Student: What chemical problem does this site on the SnoaL-like domain-containing protein from Rhodobacterales pose for a minibinder?

The target sequence is: MDYDAFAIAWEAAWNSHDLDRILGHYAEDVVFRSQKAMRLVGHGELHGKAALCAYWSRALEAQPDLSFIVVDVLHGHGMMVITYRNQRDVLAAETLRFGADGLVVEASACHKP

The starting binder is: SSPAEIRREYREMFHRLERWIRKLFPEPEAQRELEALVEEAERTGSFERSFFALLALFKRLRERRAAAQ

Here is the predicted structure of the unmutated complex.
């Protein structure tokens, strides 16, 4: 797994606002956790690509100026962390755990309060 | 994704990694190596191959920095 290549592609996908391109990094059975998801769609833990698609569709609609700049990429065992800043310069991180096919099977989005 | 979309995506990723390298490795030797790859990518139009060449440069630059510390 080339974590640097993943992070570059991840940054490009998010800044394109192309939901299919973003979701292409995630497995069909992904589990995604976020306090922002709890606030926006009433569930802090989302199961499967369809739920994630619905959440991220609403997030992109709410933030047409969404823009991420990767700050650092931390390499783990079968996982990575991307730290980044959004369009309001808020520090955030996404943890990403990979399945054997290189798709994200589990992720958590964490944001500085 | 269509072949045209894939080519566009690699062009975008190439330029994002180019910006990463310009910011993280401003020293003249690193910038000369970067410019050589940028010129080759522009000359050939082969951004998929050029992206992986640029990624290899990025990794070498990080290794050189680590070795100097």
């Amino acid at each position: 797994m080339d974590y640097d290549a993943f992070a570059i592609a991840w940054e490009a996908a998010w800044n394109s606002h192309d939901l299919d391109r973003i979701l292409g990094h995630y497995a069909e059975d992904v589990v995604f956790r976020s306090q922002k998801a709890m606030r926006l769609v009433g569930h802090g833990e989302l199961h499967g690509k369809a739920a994630l698609c619905a959440y991220w569709s609403r997030a992109l609609e709410a933030q047409p100026d969404l823009s991420f700049i990767v700050v650092d990429v931390l390499h783990g065992h079968g996982m990575m962390v991307i730290t980044y800043r959004n369009q309001r310069d808020v520090l955030a991180a996404e943890t990403l755990r990979f399945g054997a096919d290189g798709l994200v099977v589990e992720a958590s989005a964490c944001h500085k309060p | 994704s269509s072949p045209a979309e894939i080519r566009r995506e690699y062009r975008e990723m190439f330029h994002r990694l180019e910006r990463w390298i310009r910011k993280l490795f401003p020293e003249p030797e690193a910038q000369r190596e970067l410019e050589a790859l940028v010129e080759e990518a522009e000359r050939t139009g082969s951004f998929e191959r050029s992206f992986f060449a640029l990624l290899a440069l990025f990794k070498r630059l990080r290794e050189r920095r680590a070795a100097a510390q």

Tutor: A binder has to cover nonpolar surface while accommodating the charges around it. The target offers helical Ala5, Ala7, Ile8, Ala9 and Ala12, with Val70 and Val73 on a strand. Nearby lie acidic Asp2, Asp4 and Glu11, and basic Arg21. The binder faces them with helices 1 and 3. Every structure here, and every gain, loss or neutral effect, is a computational estimate rather than a measurement. Each mutant is compared with the parent, the best design up to that point.

Student: In helix 1, binder Trp20 rests against target Ala7, Ile8, Glu11 and Val70, and hydrogen-bonds to Glu11. What does Trp20→Arg do?

Tutor: It is predicted to weaken binding greatly, and no reliable bound arrangement emerges. Arginine could in principle pair with Glu11, but it probably cannot replace the broad indole ring over nonpolar surface.

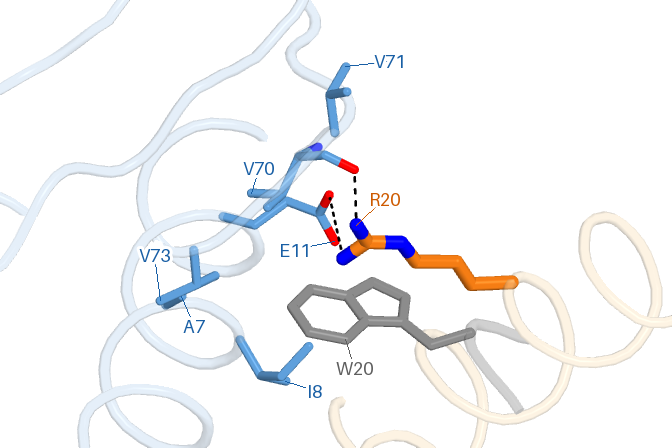
Trp20→Arg, with the old side chain in gray, the new in orange, and target residues including Ala7, Ile8, Glu11 and Val70 in blue. Throughout, dashed lines are the polar contacts of just the one model drawn; the text follows the consensus of the predictions, so the two can differ.

Student: Binder Arg62, in helix 3, forms a salt bridge with target Asp4. How does Arg62→Val fare?

Tutor: It ranks far worse, leaving the binder's placement uncertain. The cause could be the lost charge pair, or a nonpolar, branched side chain that suits this spot poorly.

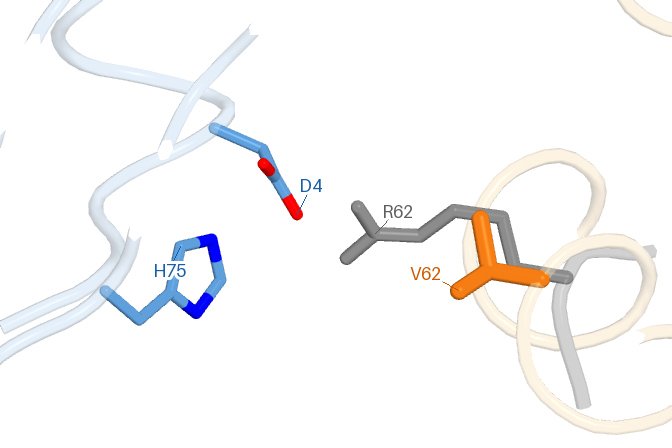
Arg62→Val beside target Asp4 and His75.

Student: What about Met13→Glu? This helix 1 methionine touches target Ile8 and Ala9.

Tutor: The mutant is expected to be a much weaker binder, with no dependable model of the complex. A carboxylate would likely have to shed water against those hydrocarbon side chains without gaining a polar partner.

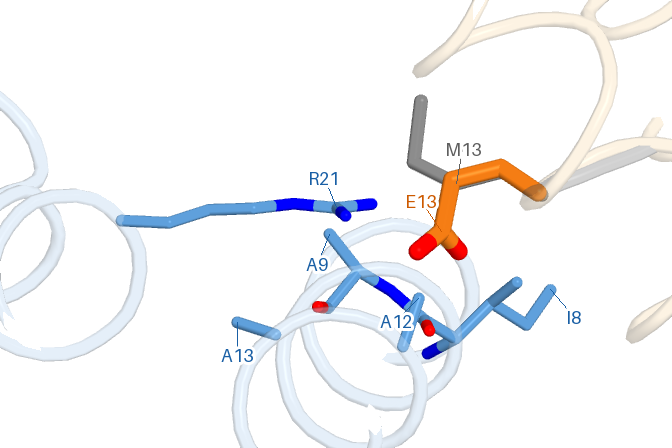
Met13→Glu overlaid on the parent's pose, near target Ile8, Ala9 and Ala12.

Student: Back at binder Trp20, over target Ala7, Ile8, Glu11 and Val70, what happens with Trp20→Ile?

Tutor: Predicted binding weakens sharply, and the new contacts cannot be assigned. Being hydrophobic seems insufficient here, since isoleucine has neither the ring's reach nor its hydrogen-bond donor.

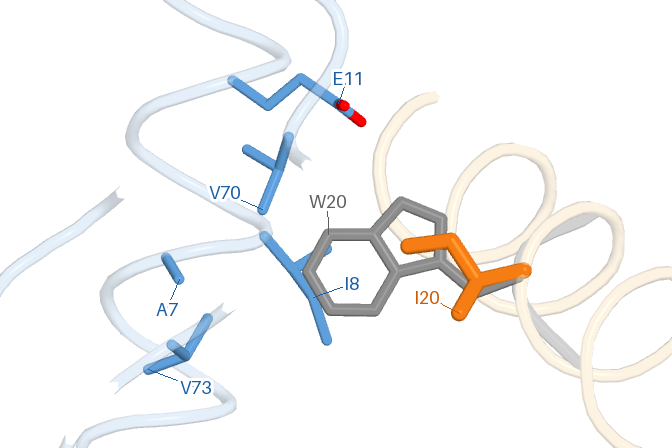
Trp20→Ile overlaid on the parent's pose, near target Ala7, Ile8, Glu11 and Val70.

Student: Leu55 in binder helix 3 lies against target Ala5. What is the effect of Leu55→Val?

Tutor: That mutant ranks far below the parent and has no well-defined docking position. Valine is shorter and less favorable in a helix, so it may fail to preserve the local packing.

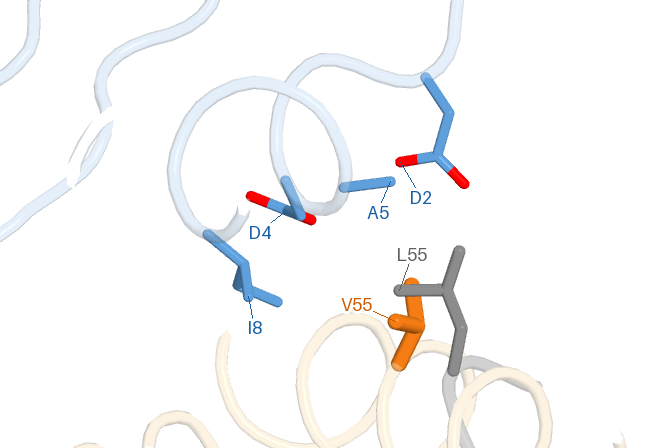
Leu55→Val with target Asp2, Asp4, Ala5 and Ile8.

Student: And Leu55→Arg, at the same contact with target Ala5?

Tutor: It is predicted to weaken binding severely, and the complex is unresolved. Despite the nearby target aspartates, a long, charged side chain seems a poor replacement for leucine's compact hydrocarbon.

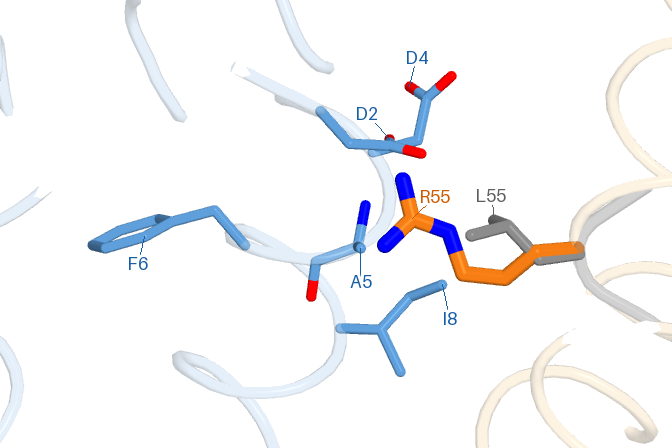
Leu55→Arg overlaid on the parent's pose, near target Asp2, Asp4 and Ala5.

Student: What if Leu55→Phe puts a ring where leucine meets target Ala5?

Tutor: A much weaker binder is expected, again without a trustworthy placement. With smaller, charged and aromatic replacements all disfavored, leucine's particular shape probably matters, either against the target or within the binder.

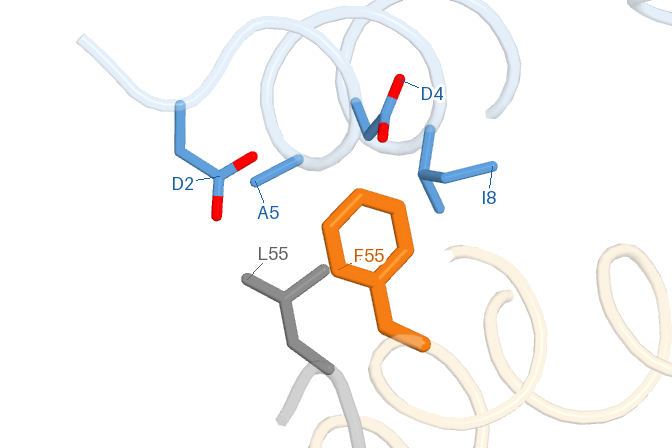
Leu55→Phe with target Asp2, Asp4, Ala5 and Ile8.

Student: Binder Arg62 pairs with target Asp4. How does Arg62→Asn compare?

Tutor: It ranks about the same, so the parent stays. Asn62 makes no lasting contact with the target, which suggests that the salt bridge is dispensable. Valine's penalty therefore more likely reflects its own shape or nonpolar character.

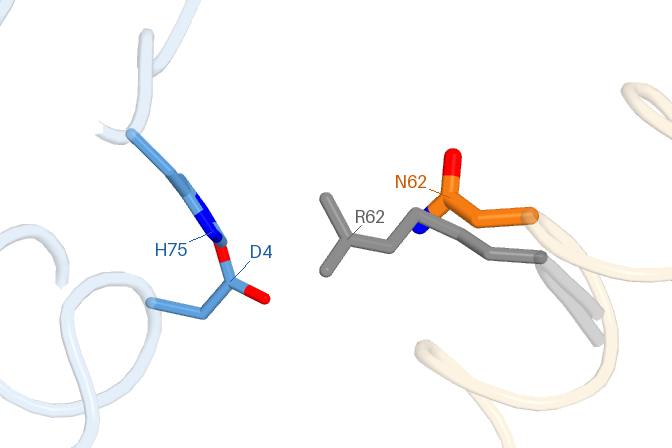
Arg62→Asn beside target Asp4 and His75.

Student: Glu12 in binder helix 1 forms a salt bridge with target Arg21. What does Glu12→Asp do?

Tutor: It is predicted to strengthen binding, and this mutant becomes the parent. Asp12 keeps the bridge to Arg21. A side chain shorter by one methylene may lose less freedom on pairing, though the contacts alone do not explain the gain.

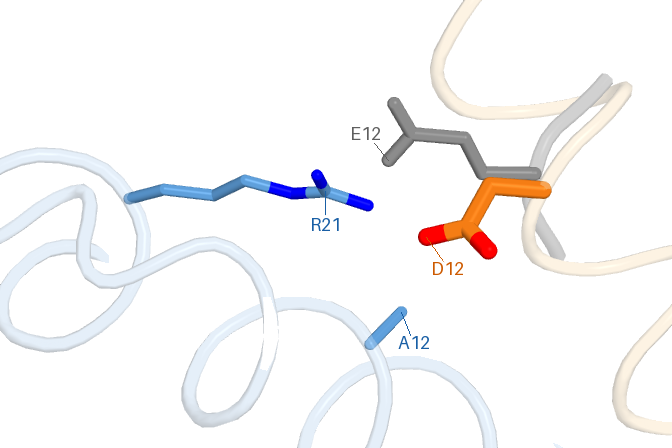
Glu12→Asp with target Ala12 and Arg21.

Student: In this parent, Trp20 touches target Val73 as well as Ala7, Ile8, Glu11 and Val70. What about Trp20→Lys?

Tutor: It ranks far worse, with no credible bound geometry. As with arginine, a possible attraction to Glu11 apparently cannot make up for losing a large, flat packing surface.

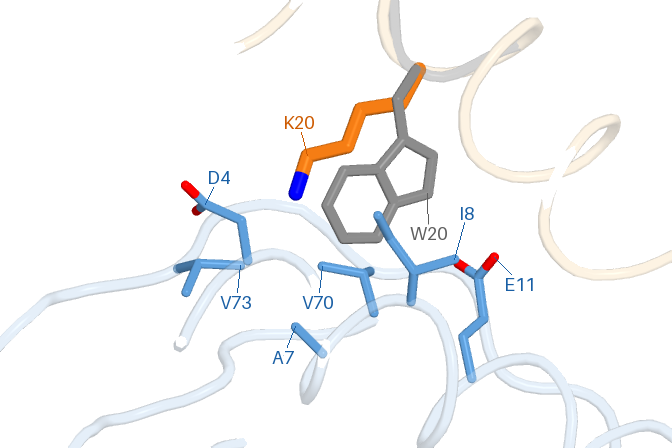
Trp20→Lys overlaid on the parent's pose, near target Ile8, Glu11, Val70 and Val73.

Student: Binder Glu63, in helix 3, has no persistent target contact. What follows from Glu63→Arg?

Tutor: This mutant is expected to be a stronger binder, so Arg63 is carried forward with Asp12. The arginine has no stable partner on the target either, so direct contacts offer no explanation. The charge reversal might improve longer-range attraction to the acidic part of the site.

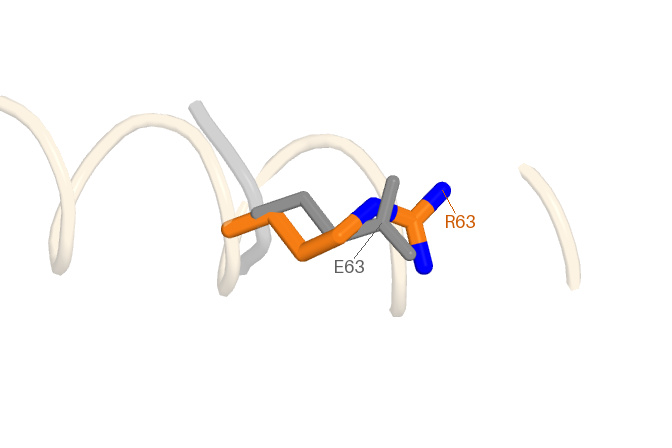
Glu63→Arg, with no target residue close enough to be drawn.

Student: Glu9 in binder helix 1 lies along target Arg21 and forms a salt bridge with it. How does Glu9→Tyr rank?

Tutor: Far worse than the parent. Tyr9 still leans on Arg21, but the charge pair is gone. Elsewhere, binder Lys59 gains a bridge to target Asp4, while binder Arg16 loses its packing against target Glu11 and Asn15. The negative charge probably helps hold helix 1 in position in a way that packing alone does not.

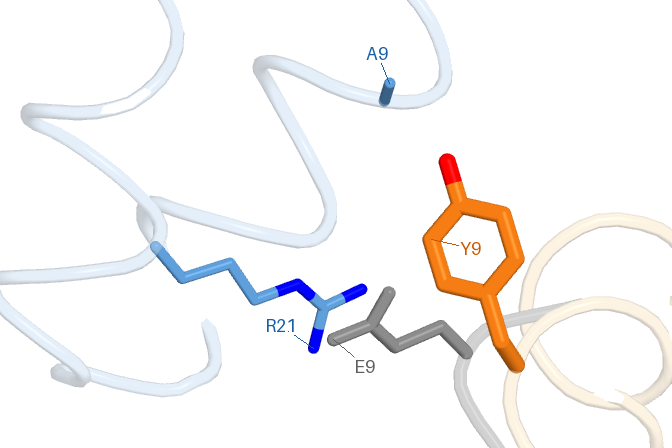
Glu9→Tyr with target Ala9 and Arg21.

Student: Binder Trp20 still covers target Ala7, Ile8, Glu11, Val70 and Val73. What does Trp20→Arg do with Asp12 and Arg63 in the parent?

Tutor: It is again predicted to weaken binding greatly, and the binding mode is uncertain. The gains elsewhere do not appear to reduce the need for the indole.

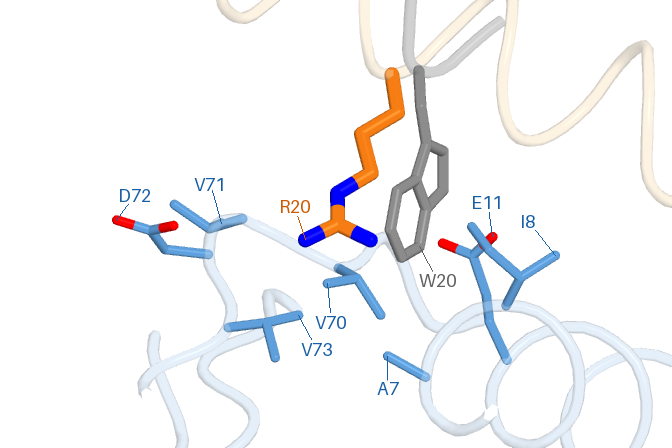
Trp20→Arg among target Ala7, Ile8, Glu11, Val70 and Val73.

Student: And Arg62→Asp, at the binder's salt bridge to target Asp4?

Tutor: The mutant ranks much worse and cannot be placed reliably. Because the similarly sized but neutral asparagine is tolerated in an earlier parent, repulsion from Asp4 is a plausible cause. Removing an attraction and introducing a repulsion can have very different costs.

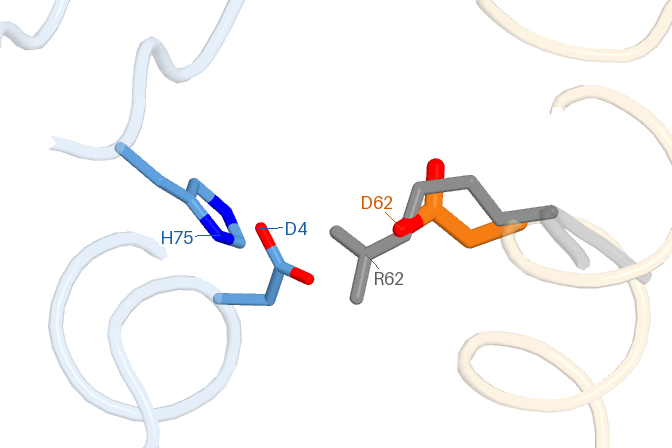
Arg62→Asp beside target Asp4 and His75.

Student: Phe51 in binder helix 3 contacts target Ile8. What happens with Phe51→Lys?

Tutor: A far weaker binder is expected, with no convincing complex to inspect. The substitution likely removes aromatic cover from Ile8 and brings a charge into a nonpolar cluster.

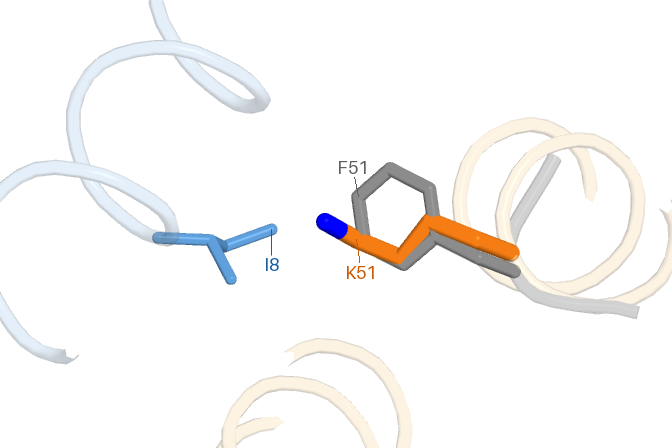
Phe51→Lys overlaid on the parent's pose, near target Ile8.

Student: Binder Leu17 reaches target Ile8 from helix 1. What about Leu17→Arg?

Tutor: Predicted binding weakens substantially, and the arginine's contacts remain undefined. Its charged group is probably costly to bury where leucine fits against Ile8.

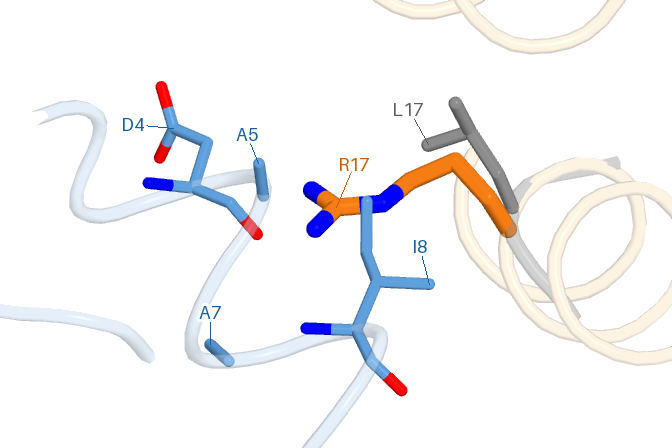
Leu17→Arg overlaid on the parent's pose, near target Asp4, Ala5, Ala7 and Ile8.

Student: Arg16 in binder helix 1 touches target Glu11, Ala12 and Asn15, with a salt bridge to Glu11. How does Arg16→Val fare?

Tutor: It is predicted to strengthen binding greatly, and the mutant becomes the parent. Val16 nestles against target Ile8, Glu11 and Ala12. Binder Arg19 now bridges to Glu11, while binder Trp20 stops packing against that glutamate but keeps its hydrogen bond. Valine plausibly extends the nonpolar cover around Ile8 while a neighbor takes over the charge pairing.

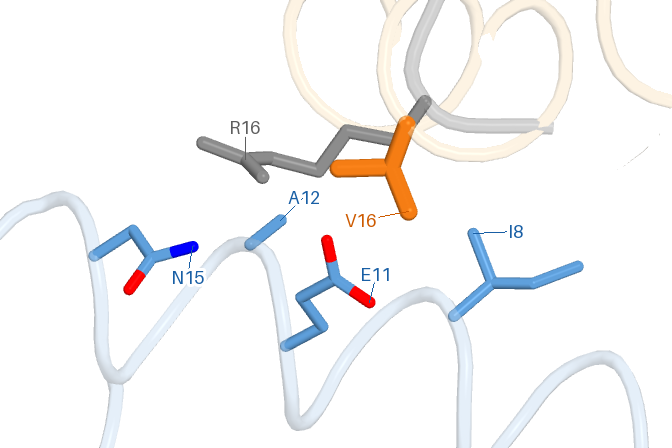
Arg16→Val with target Ile8, Glu11, Ala12 and Asn15.

Student: Which design ranks best overall?

Tutor: The one carrying Glu12→Asp/Arg16→Val/Glu63→Arg. It ranks far better than the start, and its interface is predicted with confidence.

Its sequence is: SSPAEIRREYRDMFHVLERWIRKLFPEPEAQRELEALVEEAERTGSFERSFFALLALFKRLRRRRAAAQ

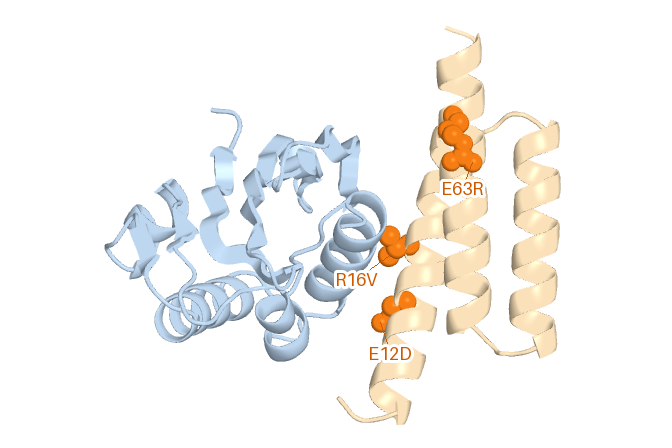
The whole final complex, with the target pale blue, the binder pale orange and the side chains that differ from the start as orange spheres.

Student: What does this target want from a binder?

Tutor: The predictions favor a nonpolar cluster around target Ile8, built from binder Met13, Val16, Leu17, Trp20 and Phe51. Tryptophan at 20 supplies both broad packing and a hydrogen bond to target Glu11. Leucine is preferred at binder position 55, although it has no regular target contact in the final model.

Around that cluster, they favor complementary charges: binder Glu9 and Asp12 with target Arg21, Arg19 with target Glu11, and Lys59 and Arg62 with target Asp2 and Asp4, respectively. Binder position 62 also accepts neutral asparagine, and position 63 prefers arginine to glutamate without a direct contact. The roles of binder Arg19 and Lys59 rest on modelled contacts alone.

The predictions argue against charges in the nonpolar cluster, a smaller side chain in place of binder Trp20, reshaping Leu55, trading the acid at position 9 for tyrosine, and valine or aspartate at position 62.